# Shaping a minibinder against a thiol-disulfide oxidoreductase

Our starting design is an 86-residue minibinder that rests its second and third helices against a thiol-disulfide oxidoreductase from Actinomycetota. Every structure and outcome here comes from computation, and none from the bench.

Target: MRPLMIFDGDCGFCTASVNVIRRWIRPDCDIEPWQYTDLPQFNLTPEECTQAVQFVDANRRVSSGSRAVMAMLRTAPLPWPVVGAIGDLPGIAWVANRTYKWIALNREKLPGSTPACSVPAA

Starting design: SPMAEIMRFAFILGQALNALKAAAEAARGSGGEIRERLRERHKRLVREFQEEYVRLWKEMSEEDRETLSRIARMFIREFRELDRQL

Modelled complex:
Amino acid sequence: MRPLMIFDGDCGFCTASVNVIRRWIRPDCDIEPWQYTDLPQFNLTPEECTQAVQFVDANRRVSSGSRAVMAMLRTAPLPWPVVGAIGDLPGIAWVANRTYKWIALNREKLPGSTPACSVPAA
Amino acid sequence: SPMAEIMRFAFILGQALNALKAAAEAARGSGGEIRERLRERHKRLVREFQEEYVRLWKEMSEEDRETLSRIARMFIREFRELDRQL
Repeated sequence: MRPLMIFDGDCGFCTASVNVIRRWIRPDCDIEPWQYTDLPQFNLTPEECTQAVQFVDANRRVSSGSRAVMAMLRTAPLPWPVVGAIGDLPGIAWVANRTYKWIALNREKLPGSTPACSVPAA
Repeated sequence: SPMAEIMRFAFILGQALNALKAAAEAARGSGGEIRERLRERHKRLVREFQEEYVRLWKEMSEEDRETLSRIARMFIREFRELDRQL
């Protein structure tokens, strides 16, 4: 199967990030919102996809968060695979994971976030 | 029974989807507020669909999962098409 990156379609920052990725990085993978993806085929839930981006490789193995971003970069044209490979180094992987978690927790403060309608939490 | 749950899932979601499609058609050319309310209903229905789909999948045998998956893909396609309209 083609590699697949799954993101939260209702997240403004996430959608904006995908647009940047499609335009500037151009990875060789499909990119779909979890809302329109057959999640059980990959043993994923909406909650997992809302909390972190997911990447399904050609062997149907799932990576999450910073690891998903690095895996996505490995499918892109040069120089992006180099960035992905560097991200696997132990110290760098730790920093990347911490940075991703900080961004995920603060994504409403980041560029591309829309002022969400004050929709009551479900 | 697992098959009864699948049929109930399909029937309830089908009725909700058809009602939303009818409302979207009736709202063509309507003001943005009405269309935005329909978009919010669509988002809620998609989330409810995905959550119930995952729940049923966990409870189903491999044979029943095949049937459930076929039904789910039909709904995913319909939700995507309706998103384009709204």

The binder covers the target's loop from W34 to D38, the helical residues just beyond it, and D10 on another loop. Binder helix 2 supplies positions 39 to 57 in what follows, and helix 3 supplies positions 69 to 83. Each step alters the running best, initially this design.

## Step 1: Q to M at position 50

Problem: Is predicted binding diminished with Q to M at position 50?

Solution: Yes, greatly, and no reliable pose emerges. The binder's Q50 hydrogen-bonds to the target backbone at W34, Q35 and T37. Methionine cannot replace those bonds, which this version of the binder may depend on. We keep the starting design.

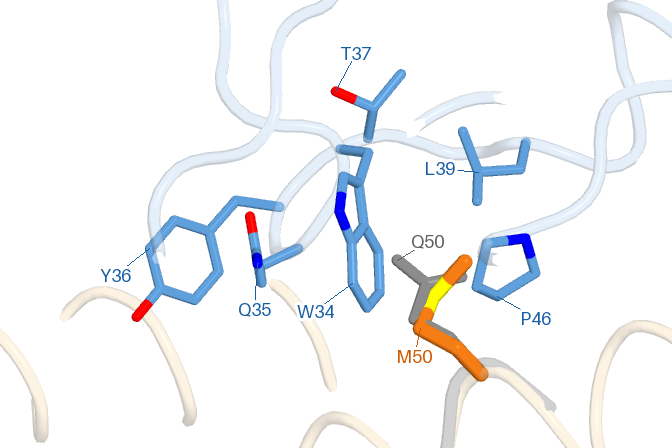
Q to M at position 50, overlaid on the earlier pose near W34, Q35 and T37, with the old side chain gray, the new orange and target residues blue. Throughout, dashed lines are the polar contacts of just the one model drawn; the description keeps to bonds found in a majority of the models.

## Step 2: E to K at position 40, R to G at position 73

Problem: Rate this pair as positive, negative or null for predicted affinity.

Solution: Negative, most likely, so it is dropped. Position 40 makes no lasting target contact either way. The binder's R73 grazes the target's D38, and glycine loses that touch. Glycine also tends to destabilize helices, a possible but unisolated cause.

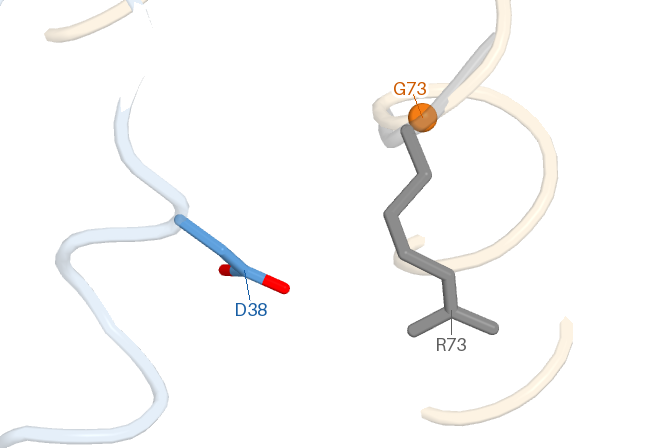
R to G at position 73, beside target D38.

## Step 3: E to K at position 40, R to K at position 80

Problem: Tighter or looser binding after these two lysines go in?

Solution: Tighter, by prediction, and this becomes the running best. The binder's K40 stays off the target. K80 lies against target Y36 as arginine did, but without the backbone hydrogen bond. These contacts do not explain the gain, and neither change can claim it alone.

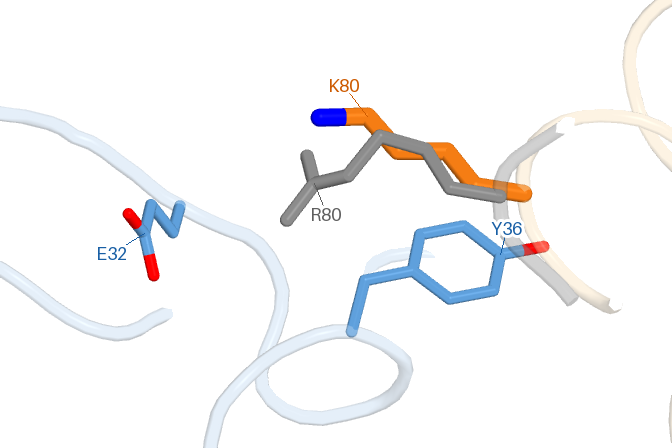
R to K at position 80, with target E32 and Y36.

## Step 4: R to F at position 47

Problem: With R to F at position 47, is the variant a stronger binder than the running best, or a weaker one?

Solution: Neither; it is predicted to bind about equally. Both side chains lie against the target's W34, so either an arginine or an aromatic ring seems able to cover that tryptophan. R47 stays.

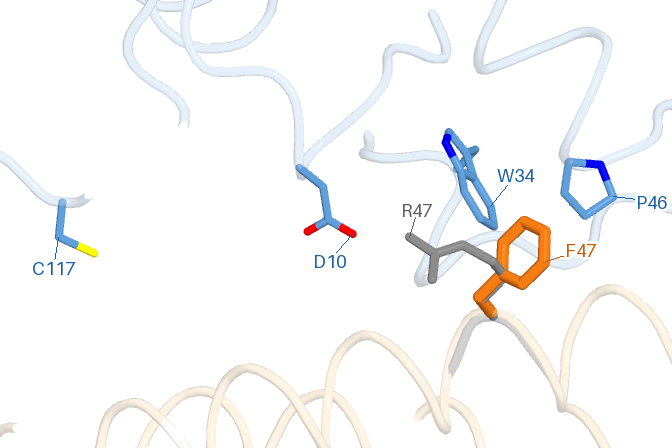
R to F at position 47, near target W34 and P46.

## Step 5: Q to R at position 50

Problem: Is predicted binding diminished with Q to R at position 50?

Solution: Yes, severely, with no trustworthy placement. Arginine can donate hydrogen bonds, but it is longer than glutamine and charged, and probably fits poorly against the target backbone at W34, Q35 and T37. We discard it.

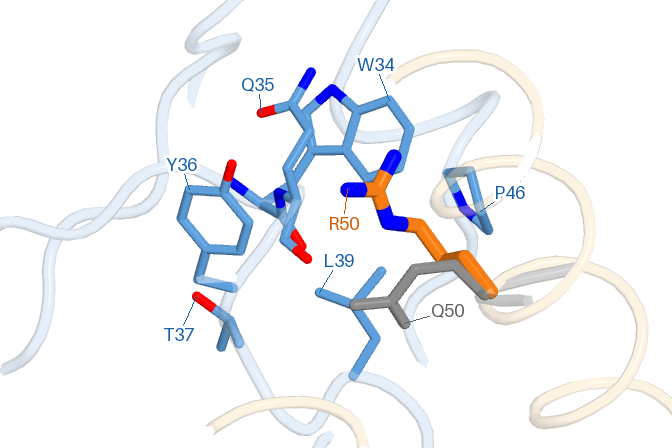
Q to R at position 50, overlaid on the earlier pose near target W34, Q35 and T37.

## Step 6: V to T at position 46, E to D at position 51

Problem: Rate these two conservative changes as positive, negative or null for predicted affinity.

Solution: Strongly negative, most likely, and the pose becomes uncertain. Threonine adds a hydroxyl where the binder's V46 meets target Q35 and Y36. Aspartate shortens a side chain that just reaches target P46. Either could be responsible, and neither is kept.

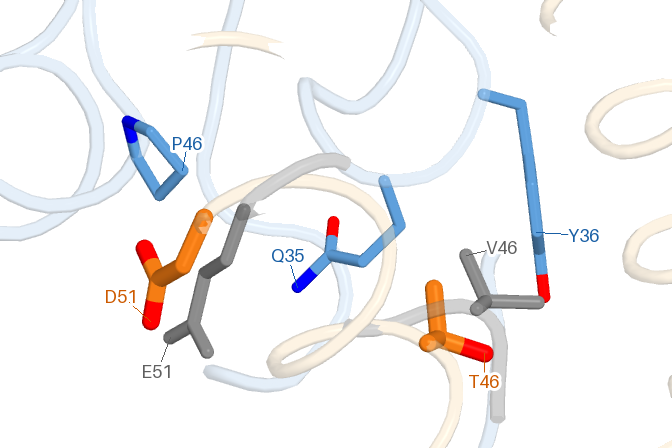
V to T at position 46 and E to D at position 51, with target Q35, Y36 and P46.

## Step 7: K to Y at position 43

Problem: Tighter or looser binding after K to Y at position 43?

Solution: Tighter in the model, giving a new running best. Lysine touches only target D10, whereas tyrosine spreads across G9, D10 and Q35 and hydrogen-bonds to the G9 backbone. The ring plausibly helps by bridging two target loops.

Nearby, binder H42 trades packing on target Y36 for a hydrogen bond, and V46 lets go of Y36. Binder R47 gains a hydrogen bond to target T50, and binder Q50 now meets L39.

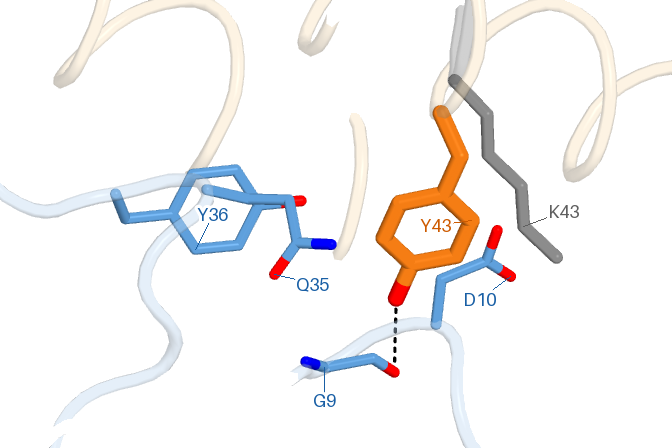
K to Y at position 43, among target G9, D10 and Q35.

## Step 8: Y to F at position 43

Problem: Does Y to F at position 43 make a stronger binder than the running best, or a weaker one?

Solution: Neither; predicted binding is about level. Phenylalanine loses the hydrogen bond but still covers target G9, D10 and Q35, while binder D83 gains a hydrogen bond to Y36. The ring appears to matter more than its hydroxyl. Y43 stays.

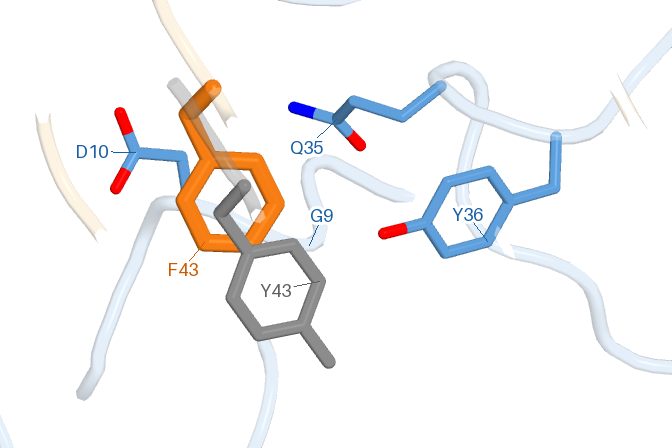
Y to F at position 43, among target G9, D10 and Q35.

## Step 9: Y to F at position 43, F to L at position 79

Problem: Is predicted binding diminished with this pair?

Solution: Yes, diminished, and it is set aside. The binder's F79 rests on target Y36, which leucine hardly reaches. F43 also loses touch with G9, although D83 again bonds to Y36. Since F43 alone is neutral, the smaller side chain at 79 is the likelier cause.

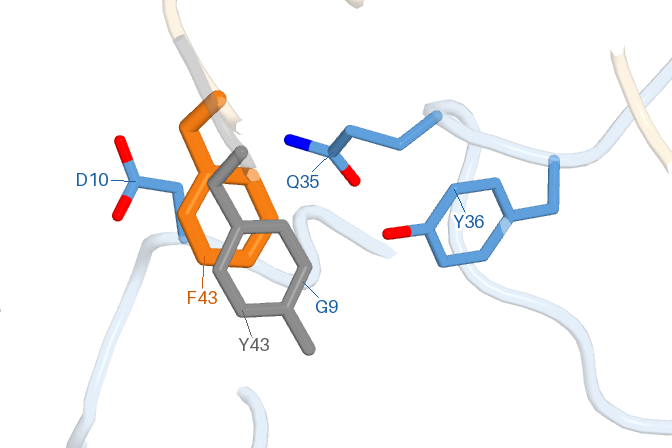
Y to F at position 43, with target G9, D10, Q35 and Y36.

## Step 10: I to Q at position 76, K to V at position 80

Problem: Rate these helix 3 changes as positive, negative or null for predicted affinity.

Solution: Very negative, most likely. The binder's Q76 gives up isoleucine's packing on target Y36 for a hydrogen bond to the T37 backbone. V80 still touches Y36, but binder R73 loses its salt bridge to D38. One new hydrogen bond apparently cannot repay these losses, and we keep neither change.

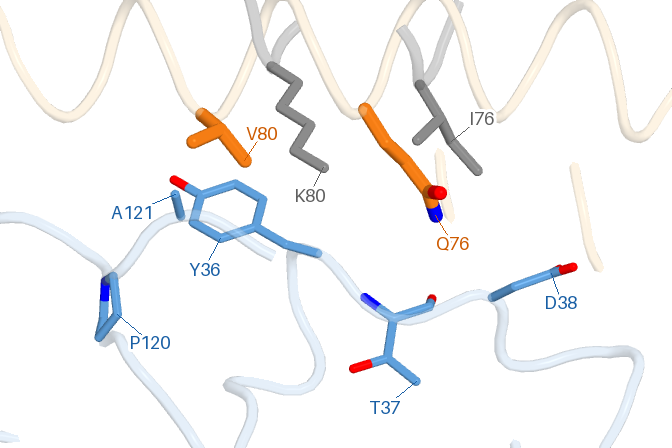
I to Q at position 76 and K to V at position 80, near target Y36, T37 and D38.

## Step 11: V to L at position 46, V to L at position 54

Problem: Tighter or looser binding after both valines become leucines?

Solution: Much looser, the prediction says, so the valines remain. The binder's L46 adds contact with target Y36 and L54 with T45, and other contacts form at D38 and Q41. Yet binder Y43 loses its hold on G9 and D10. The extra bulk may shift the helix away from that loop.

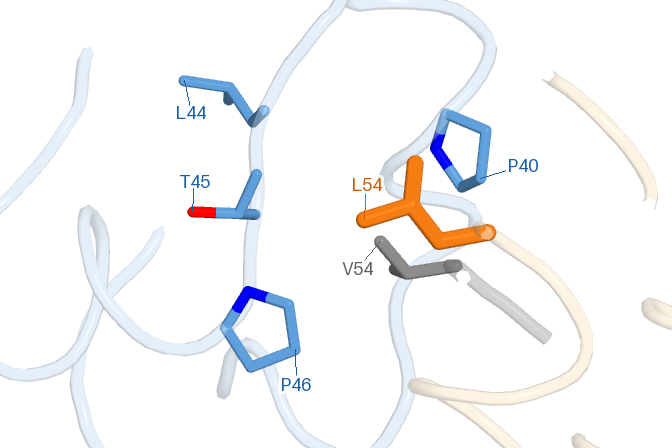
V to L at position 54, near target P40 and T45.

## Step 12: Q to M at position 50, D to M at position 83

Problem: With these two methionines, do we have a stronger binder than the running best, or a weaker one?

Solution: A stronger binder, as computed, and it becomes the running best. The binder's M50 gives up the backbone hydrogen bonds but nestles against target W34, L39 and now P46. M83 lies on Y36 as aspartate did, with a nonpolar side chain.

The same change at 50 fares badly in step 1. Perhaps M83, or the K40, Y43 and K80 acquired since, lets the binder do without glutamine's bonds. We cannot credit either methionine separately.

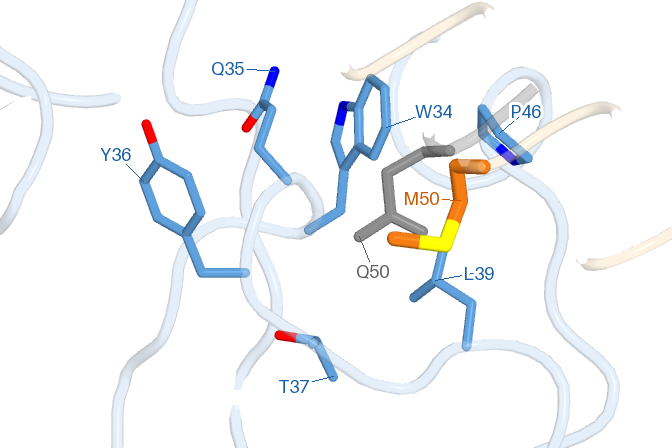
Q to M at position 50, among target W34, L39 and P46.

## Step 13: R to M at position 39, Y to V at position 43

Problem: Is predicted binding diminished with this pair?

Solution: Yes, sharply; the binder finds no dependable pose, and both changes are dropped. Its R39 has no persistent target contact, so suspicion falls on valine, probably too short to span target G9, D10 and Q35. The pairing leaves that unproven.

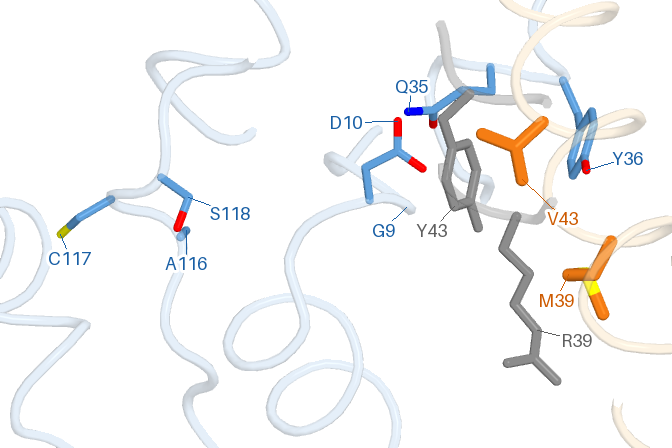
Y to V at position 43 and R to M at position 39, near target G9, D10 and Q35.

## Step 14: S to K at position 69, M to E at position 83

Problem: Rate these two charged replacements as positive, negative or null for predicted affinity.

Solution: Heavily negative, most likely, with the placement in doubt. Lysine may crowd the spot where binder S69 brushes target D38 and Q41. Glutamate puts a charge beside Y36, though earlier designs tolerate aspartate there. The cause is unresolved, and the running best stands.

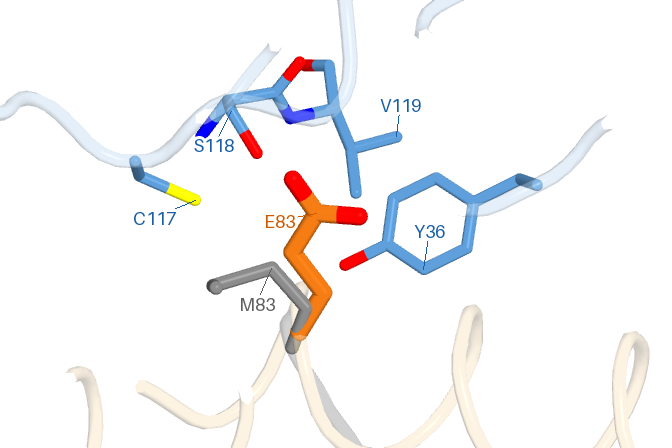
M to E at position 83, overlaid on the earlier pose beside target Y36.

## Step 15: Y to F at position 53, K to V at position 80

Problem: Tighter or looser binding after these two changes?

Solution: Far looser by prediction, without a credible pose. Phenylalanine lacks the hydroxyl that binder Y53 offers target D38, and valine shortens the side chain over Y36. Valine at 80 also appears in step 10, so we cannot blame the hydroxyl alone. Neither change is kept.

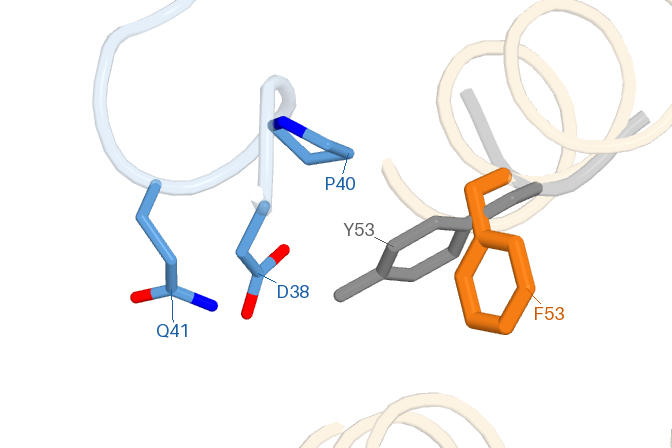
Y to F at position 53, overlaid on the earlier pose near target D38 and P40.

## Step 16: Y to K at position 43, M to L at position 83

Problem: Is this variant a stronger binder than the running best, or a weaker one?

Solution: A much weaker one in the model, so we drop it. The binder's L83 still meets target Y36, but K43 reaches only D10. Binder H42 loses its hydrogen bond to Y36, and R47 its links to target E47 and T50. This largely reverses step 7, suggesting that the ring supports its neighbours, though leucine may contribute.

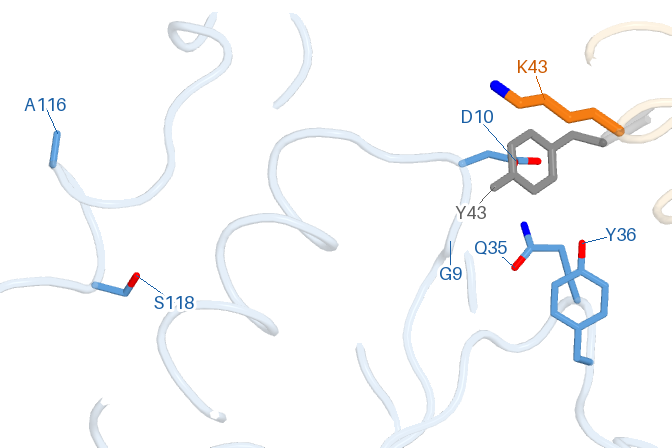
Y to K at position 43, with target G9, D10 and Q35.

## Step 17: M to L at position 50, R to P at position 73

Problem: Is predicted binding diminished with this pair?

Solution: Yes, drastically, and no convincing complex forms. Proline removes the binder's salt bridge to target D38 and may kink helix 3. Branched leucine might also fit less well among W34, L39 and P46. We retain M50 and R73.

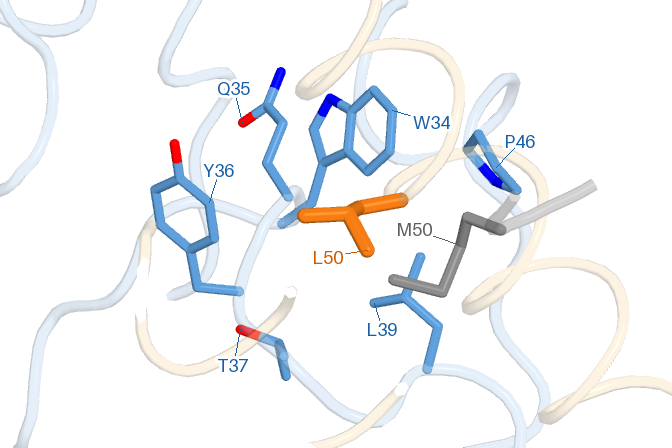
M to L at position 50, overlaid on the earlier pose near target W34, L39 and P46.

## Step 18: K to L at position 80

Problem: Rate K to L at position 80 as positive, negative or null for predicted affinity.

Solution: Deeply negative, most likely, with no settled pose. This change stands alone, so simple hydrophobicity seems insufficient beside target Y36. Lysine and arginine both offer a long stem and a positive tip, which leucine and valine lack. K80 stays.

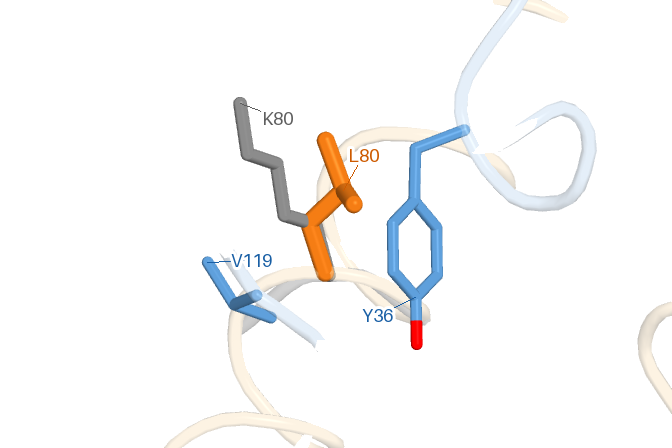
K to L at position 80, overlaid on the earlier pose near target Y36 and V119.

## What this target wants

The overall best is the step 12 design, carrying K40, Y43, M50, K80 and M83. Its modelled interface is confident, and its predicted binding is far better than the start's.

Final design: SPMAEIMRFAFILGQALNALKAAAEAARGSGGEIRERLRKRHYRLVREFMEEYVRLWKEMSEEDRETLSRIARMFIREFKELMRQL

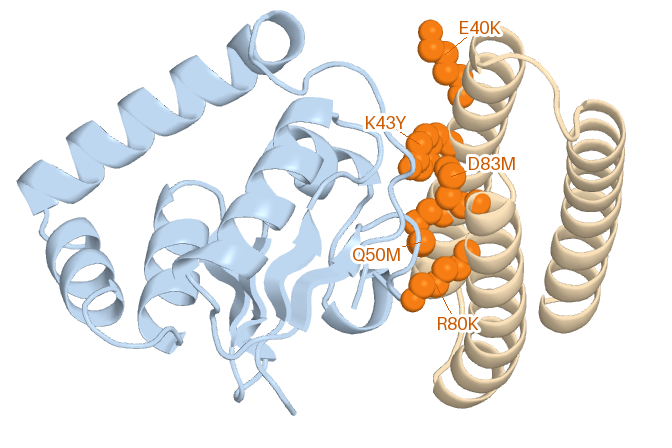
The final complex, target pale blue and binder pale orange, with side chains that differ from the start as orange spheres.

The predictions favor an aromatic ring at binder position 43, across the target's G9, D10 and Q35. They favor surrounding target Y36 with binder H42, I76, F79, M83 and a long, positive side chain at 80. Target W34 accepts arginine or phenylalanine at 47, and glutamine or, in the later setting, methionine at 50. Target D38 is held by binder Y53 and R73, while V54 and W57 cover P40.

The predictions disfavor arginine at 50, leucine at 80 and, probably, a smaller residue at 79. Paired changes also caution against valine at 43 or 80, enlarging both 46 and 54, and glycine or proline at 73. Added contacts do not guarantee better predicted binding, and a change that fails in one setting can belong to an improvement in another.